Client: The target is small ribosomal subunit protein uS15, and its helical face mixes exposed hydrophobic side chains with many lysines and arginines. How does a binder cover the greasy parts while accommodating so much positive charge?

The target sequence is MSITAERKQELITEYATKAGDTGSPEVQVAVLSERISNLTNHFKSHKKDNHSRRGLLKMVSQRRRLLDYLKEVNHSRYQVLIEKLGLRR

The starting 92-residue minibinder is SETDRILAKLRKAARDFRAYLDSGNFNDREIFDKFMKIFKLLMDLLASDLSPEQQKKFIKILDDFIFIPDPANPNPDDFKEIVDTLLEAVDN

In silico complex, binder last:
């Protein structure tokens, strides 16, 4: 479940809530979403890889906890994040 | 077989989830818990001895589960559609 330094910086730049923000829920969710996508593609090619399976379960749960947190503490920021990620249907 | 046991568990979990969604009396945590149960079973199934055709079918359904919009505020209709697709795949 790798992500390049360049890609991570792009996500930080796009999702930062202020200059220097590298750890807000928005940034963490954006980075997790990219990692989930990458690990899903890896799992499709290596279906018996137990580390990939456990990693996917863990990251999906972690992303949900971060989204729950953001929704609770700041619903407006939560709505903006969901729209930016395309997580709404 | 192991595949058959997983399919039976997956069918039951999917039917239980579909009924839960139909109840109209659901909460976001229980929806997420039931989603995660099916997600794990689907990954177990894909790790089992599936034919190439079955693998293609269930991999596509895995994509639908991974990219479900807004897991913290789930839309029941999105899950109904995906679960119905899964049940058709399991039954055929």

Consultant: Every structure and every effect on binding discussed here comes from computation, not experiment. In the starting model, binder helix 2 lays F32, M36, F39 and M43 along the target stretch from R53 to R64. Helix 3 meets target T40, F43 and K44, and the following loop reaches target L67, Y78 and R89. Mutations always refer to the binder, and each variant is compared with the baseline, the best design so far.

Client: What does F32Y/A47G/Q55T do, across helices 2 and 3?

Consultant: Predicted binding is weaker. In the baseline, F32 rests against target S61 and R64, A47 meets target K48, and Q55 grazes target K47. The variant has no reliable pose, so its contacts are unknown. Glycine may loosen helix 2, or the added hydroxyl may fit poorly.

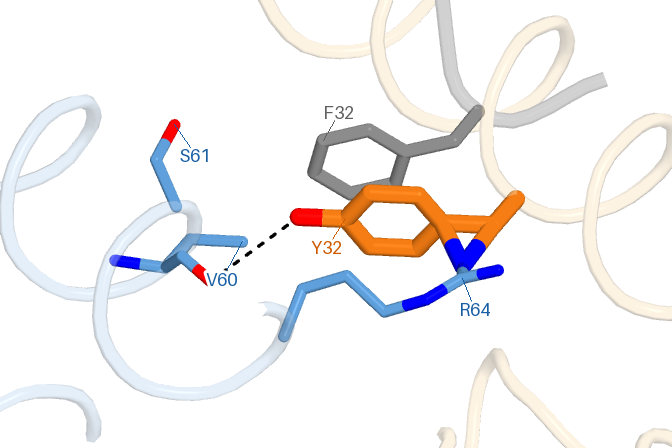
F32Y beside target V60, S61 and R64, with the old side chain gray, the new one orange and target residues blue. Dashes in these pictures mark polar contacts in a single prediction; the description keeps to bonds found in a majority of the models.

Client: And D63K/P69F/A72N, in helix 3 and the loop after it?

Consultant: It is expected to hurt greatly, with no dependable pose. D63 forms a salt bridge with target K44, so lysine would turn attraction into repulsion. P69, against target R89, and A72, against target L67 and Y78, also grow, leaving the blame shared.

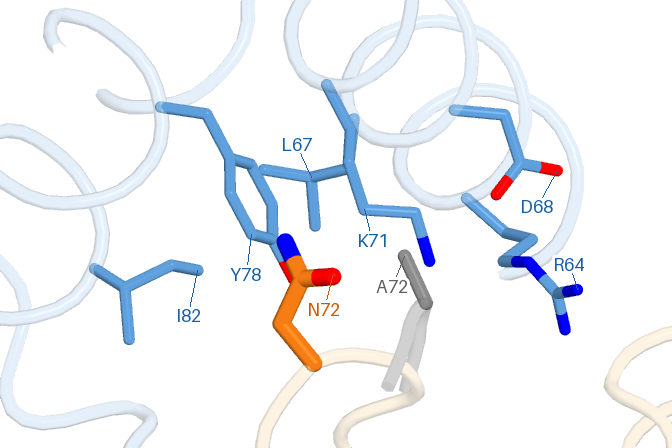
A72N, overlaid on the earlier pose, with target R64, L67, K71 and Y78.

Client: How about D63E/P69R/P71L, in the same region?

Consultant: Predicted binding is sharply reduced, and the placement becomes uncertain. Glutamate keeps the charge facing target K44, but the loop loses prolines that probably shape it. P71 ordinarily touches target L67 and makes a backbone hydrogen bond to target R64, while R69 would bring like charge toward target R89.

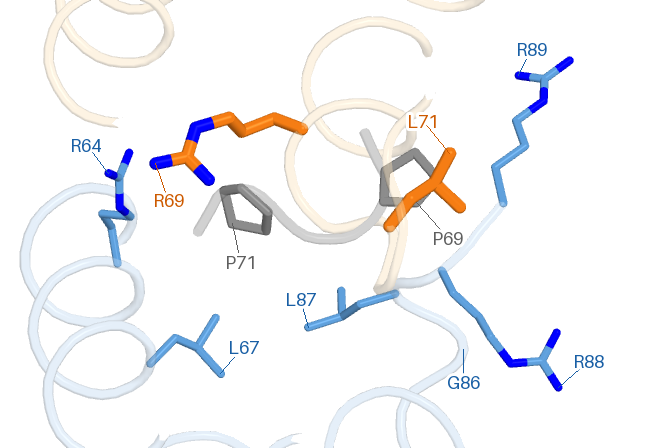
P69R and P71L, overlaid on the earlier pose, with target R64, L67 and R89.

Client: What about D28S/M43F in helix 2, together with D78E in helix 4?

Consultant: D28S/M43F/D78E is predicted to be strongly deleterious. It removes the D28 salt bridge to target K71 and alters M43, which nestles among target F43, R53, L56 and L57. D78 only brushes target R89. Without a trustworthy pose, I cannot single out a cause.

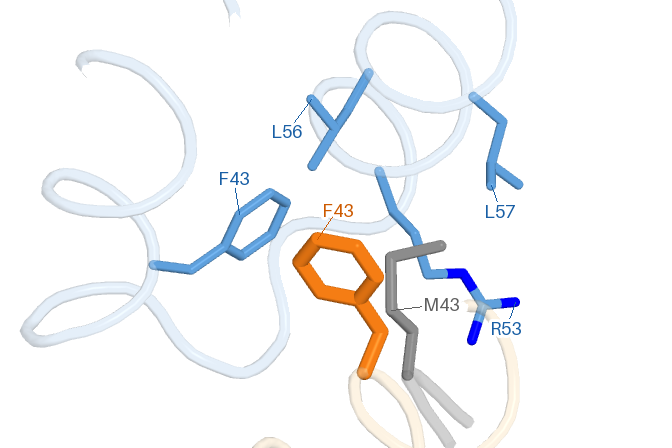
M43F among target F43, R53, L56 and L57.

Client: How does the loop pair D49Y/A72Q fare?

Consultant: Predicted binding is much weaker, and no clear arrangement emerges. Tyrosine cannot keep the D49 salt bridge to target K48. Glutamine may also crowd the spot where A72 touches target L67 and Y78 and hydrogen-bonds through its backbone to target K71.

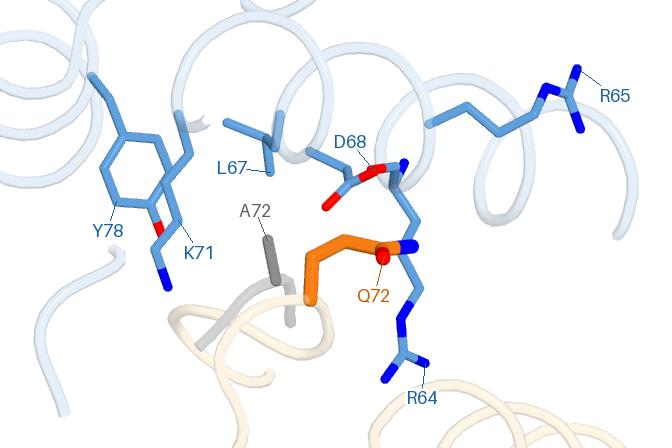
A72Q near target L67, D68, K71 and Y78.

Client: Does F32W/M43D/A72D change the picture?

Consultant: This variant is expected to hurt badly. Its pose is unresolved, but aspartates replace nonpolar residues lying against target leucines, and burying charge there would be costly even on a basic protein. Tryptophan also adds bulk by target S61 and R64.

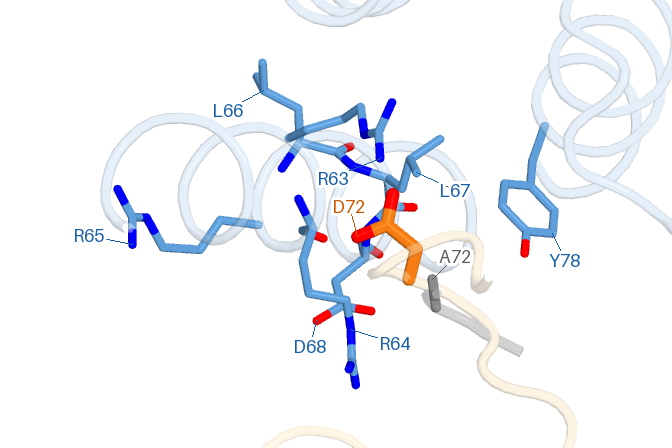
A72D, overlaid on the earlier pose, with target R64, L67, D68 and Y78.

Client: What happens with D28P/K40I/I68T, in helix 2 and the later loop?

Consultant: Predicted binding is greatly reduced, with no convincing pose. Proline gives up the salt bridge to target K71 and could disturb the helix. K40 leans on target L57, and branched isoleucine may not mimic its flexible stem. I68 has only a glancing contact with target L87.

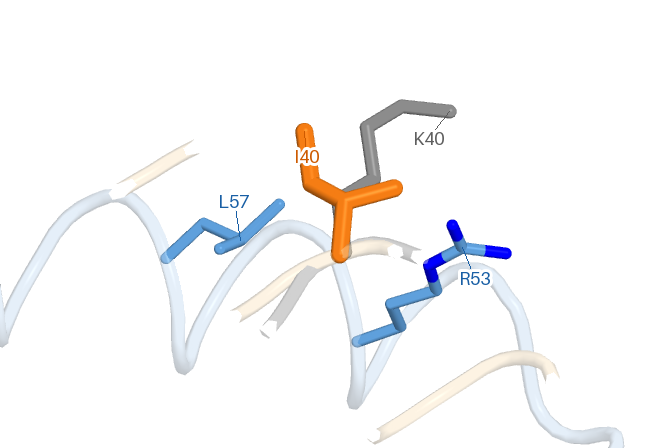
K40I beside target R53 and L57.

Client: And R15E in helix 1, combined with P69A/N73S?

Consultant: R15E/P69A/N73S is predicted to be highly deleterious, leaving the docking in doubt. R15 has no lasting target contact, and N73 only skims target K71 and Y78. Losing the P69 ring against target R89, along with its rigidity, is a plausible but unisolated cause.

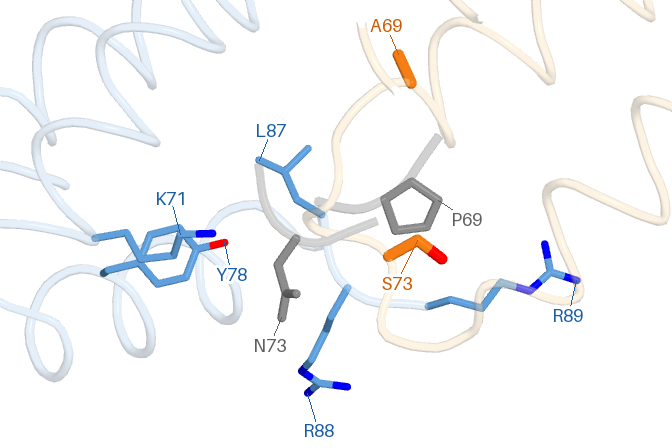
P69A and N73S, overlaid on the earlier pose, with target K71, Y78 and R89.

Client: What is the prediction for K9R/M43F/A72I?

Consultant: Predicted binding is far weaker, again without a settled pose. K9, in helix 1, makes no regular target contact. Every variant replacing A72 so far has done poorly, suggesting limited room by target L67 and Y78, although other mutations, here including M43F, always accompany it.

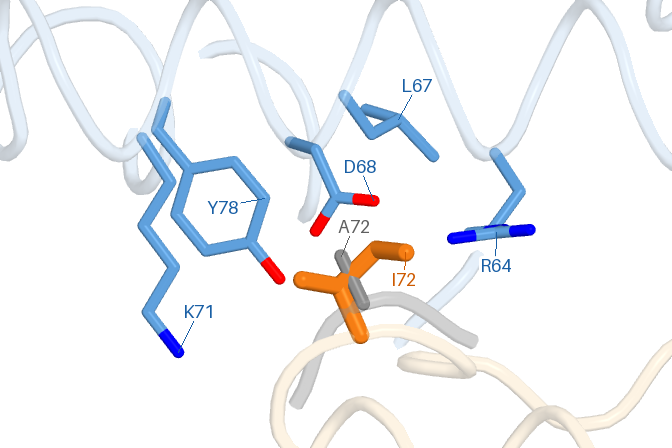
A72I near target R64, L67, K71 and Y78.

Client: How does D28I/L46I do, both in helix 2?

Consultant: It is expected to hurt considerably, and the model cannot place it reliably. I28 cannot pair with target K71. L46 fits against target F43 and K47, and isoleucine, branching nearer the backbone, may fit differently and suit the helix less. The starting design remains the baseline.

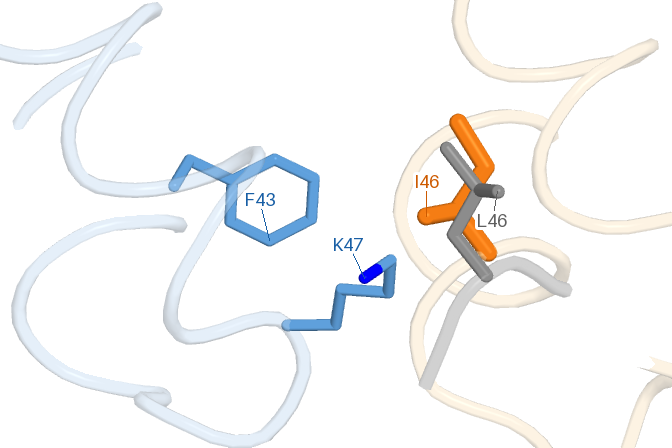
L46I beside target F43 and K47.

Client: What about P74E/N75K, in the loop after helix 3?

Consultant: Predicted binding is improved, and this becomes the baseline. Neither original residue holds a steady target contact. E74 now lies against target Y78 and hydrogen-bonds to target Q79, while K75 stays uninvolved, so the glutamate is the likelier contributor. Binder D64 and D70 gain salt bridges to target R89 and R64, respectively, and P69 reaches target I82. These gains apparently outweigh losing the M36 contact with target V60 and the A72 hydrogen bond to target K71.

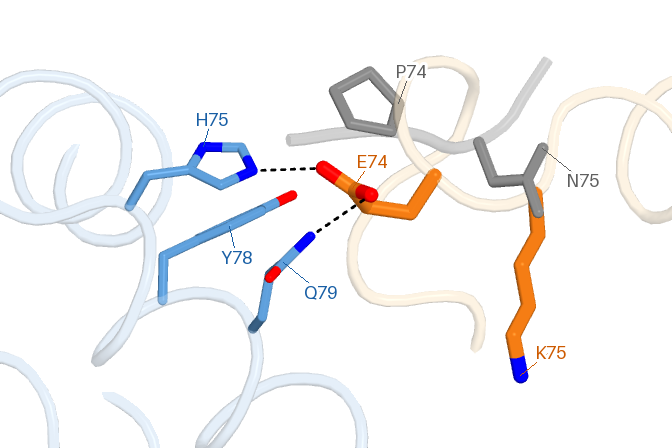
P74E and N75K, with the old binder overlaid on the new pose, near target H75, Y78 and Q79.

Client: What does D70N/N73D do in that loop?

Consultant: Predicted binding is essentially unchanged, so the baseline stays. N70 keeps the hydrogen bond to target Y78, but loses the packing against it and the salt bridge to target R64. D73 turns a faint contact with target K71 into a salt bridge. The exchange seems to balance.

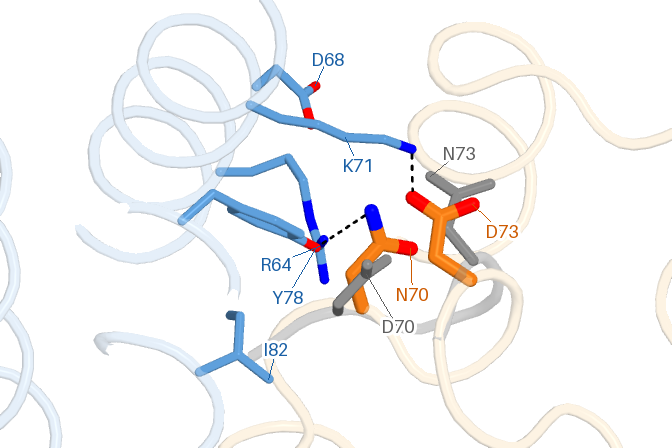
D70N and N73D near target R64, K71 and Y78.

Client: And L46F/D63E, in helices 2 and 3?

Consultant: This pair is predicted to be deleterious and is not kept. F46 still meets target F43 and K47, and E63 still pairs with target K44. Binder D49 and Q55 gain contacts with target K48 and K47, while F32 and M36 lose theirs with target S61 and L57. Larger side chains may shift helix 2, though the contacts give no clear explanation.

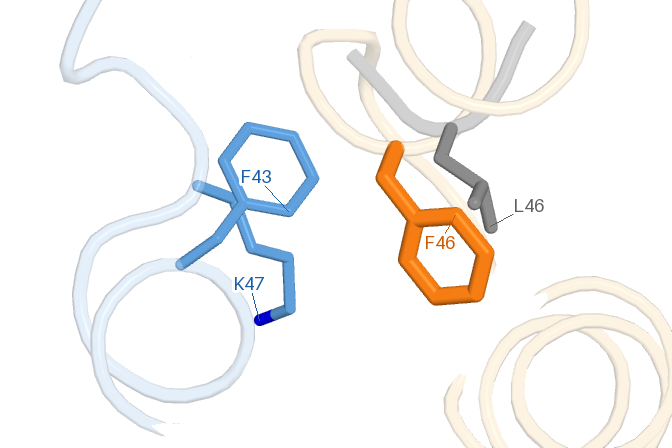
L46F beside target F43 and K47.

Client: How does F39V/M43R fare, in the middle of helix 2?

Consultant: Predicted binding is much reduced, with no credible pose. Baseline F39 covers target L56, L57 and V60, which valine may be too short to do. Arginine would put positive charge into the neighboring hydrophobic patch, close to target R53.

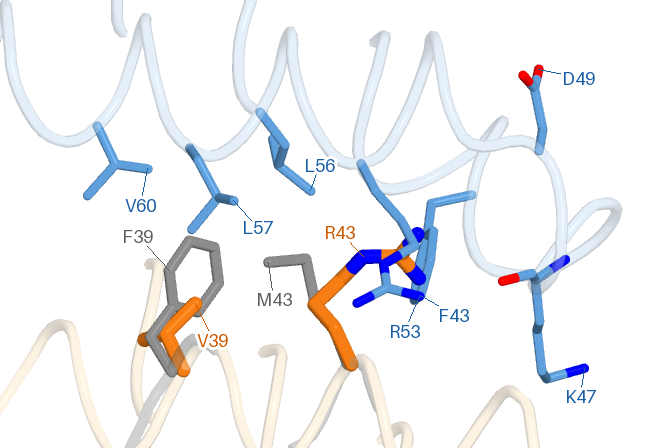
M43R and F39V, overlaid on the earlier pose, with target F43, R53, L56, L57 and V60.

Client: What of D28Q/L46K/P69F?

Consultant: It is expected to hurt severely, and its position on the target is unclear. Q28 would relieve a repulsion from target D68 but forfeit the salt bridge to target K71. K46 would face like-charged target K47, and F69 replaces the compact proline now seated against target I82 and L85.

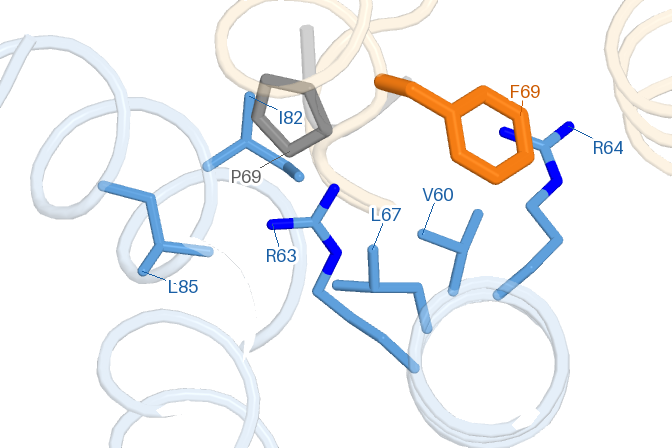
P69F, overlaid on the earlier pose, with target L67, I82 and L85.

Client: What happens with D28S/R29D/L45V, all in helix 2?

Consultant: Predicted binding is stronger, making this the baseline. S28 gives up both the target K71 salt bridge and the target D68 repulsion, and hydrogen-bonds to target R64, including through the backbone. D29 forms a salt bridge with that arginine, where R29 had no steady partner. Position 45 stays out of contact.

Binder F32 and M36 gain target V60 as F39 leaves it, F32 loses target S61, and E74 takes over target R89 from D64. Since D28S also appears in a poor variant, it may need the neighboring aspartate or the altered loop.

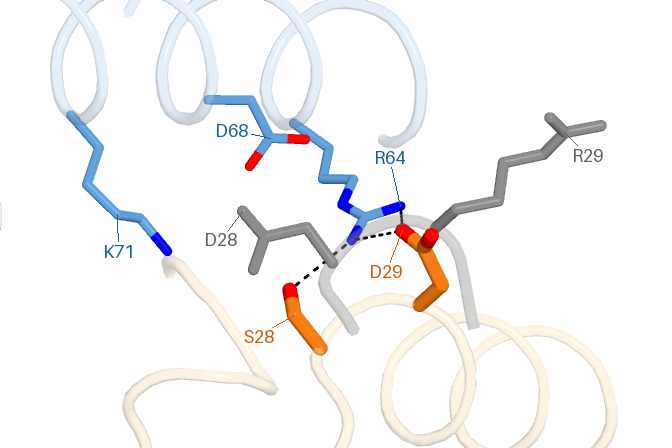
D28S and R29D near target R64, D68 and K71.

Client: And F39L/M43F/Q55E, in helices 2 and 3?

Consultant: It is expected to help, and is carried forward. L39 keeps the contact with target L57. Binder F43 retains methionine's contacts with target F43, R53 and L57 and adds L56. E55 turns a marginal touch on target K47 into packing and a salt bridge. Binder I66 moves from target T40 to L56, and M36 loses target V60.

M43F features in poor variants earlier, so context seems to matter. Perhaps the smaller L39 makes room for its ring, but no variant separates these effects.

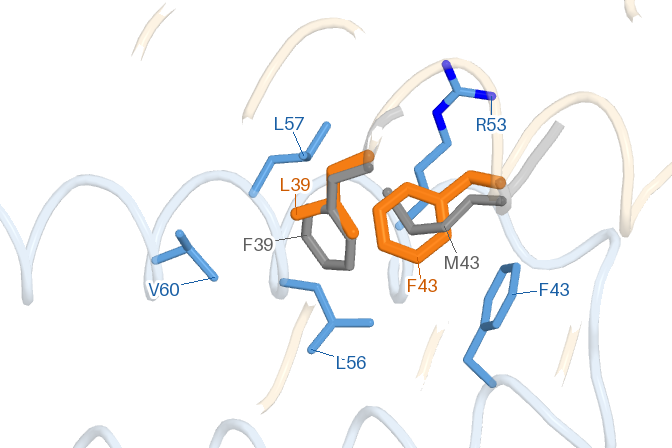
M43F and F39L among target F43, R53, L56, L57 and V60.

Client: Which design is best overall?

Consultant: The one carrying D28S/R29D/F39L/M43F/L45V/Q55E/P74E/N75K. Its predicted binding is far stronger than the starting design's, and its interface is modelled with confidence.

Its sequence is SETDRILAKLRKAARDFRAYLDSGNFNSDEIFDKFMKILKLLFDVLASDLSPEQEKKFIKILDDFIFIPDPANEKPDDFKEIVDTLLEAVDN

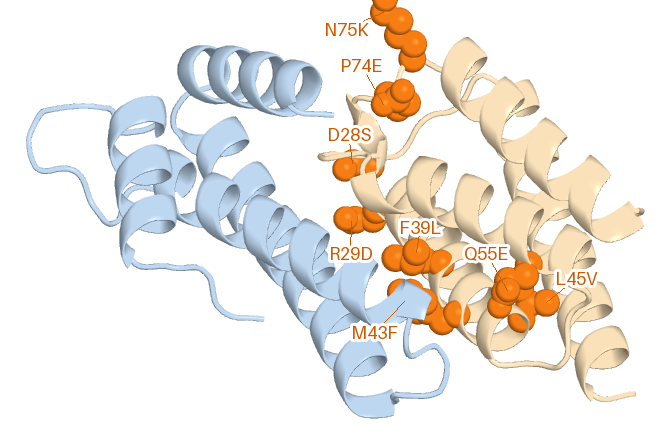
The final complex, with the target pale blue, the binder pale orange and side chains that differ from the start as orange spheres.

Client: So what does this target want from a binder?

Consultant: The predictions favor a nonpolar center over target F43, L56, L57 and V60. The binder supplies it with aromatics at 32 and 43, methionine at 36, and aliphatic residues at 39, 46, 59, 62 and 66, while F67 covers target S37 and T40.

Around that center, they favor acids matched to the target's basic residues: binder D29 with R64, D44 with R53, E55 with K47, D63 with K44 and E74 with R89. Binder S28 and D70 add hydrogen bonds to target R64 and Y78.

They disfavor variants that put charge at binder 43, put positive residues at 46 or 63, or replace P69, P71 or A72. Those warnings come from combined mutations with uncertain poses, so they are provisional, and a side chain in a poor variant may still suit different neighbors.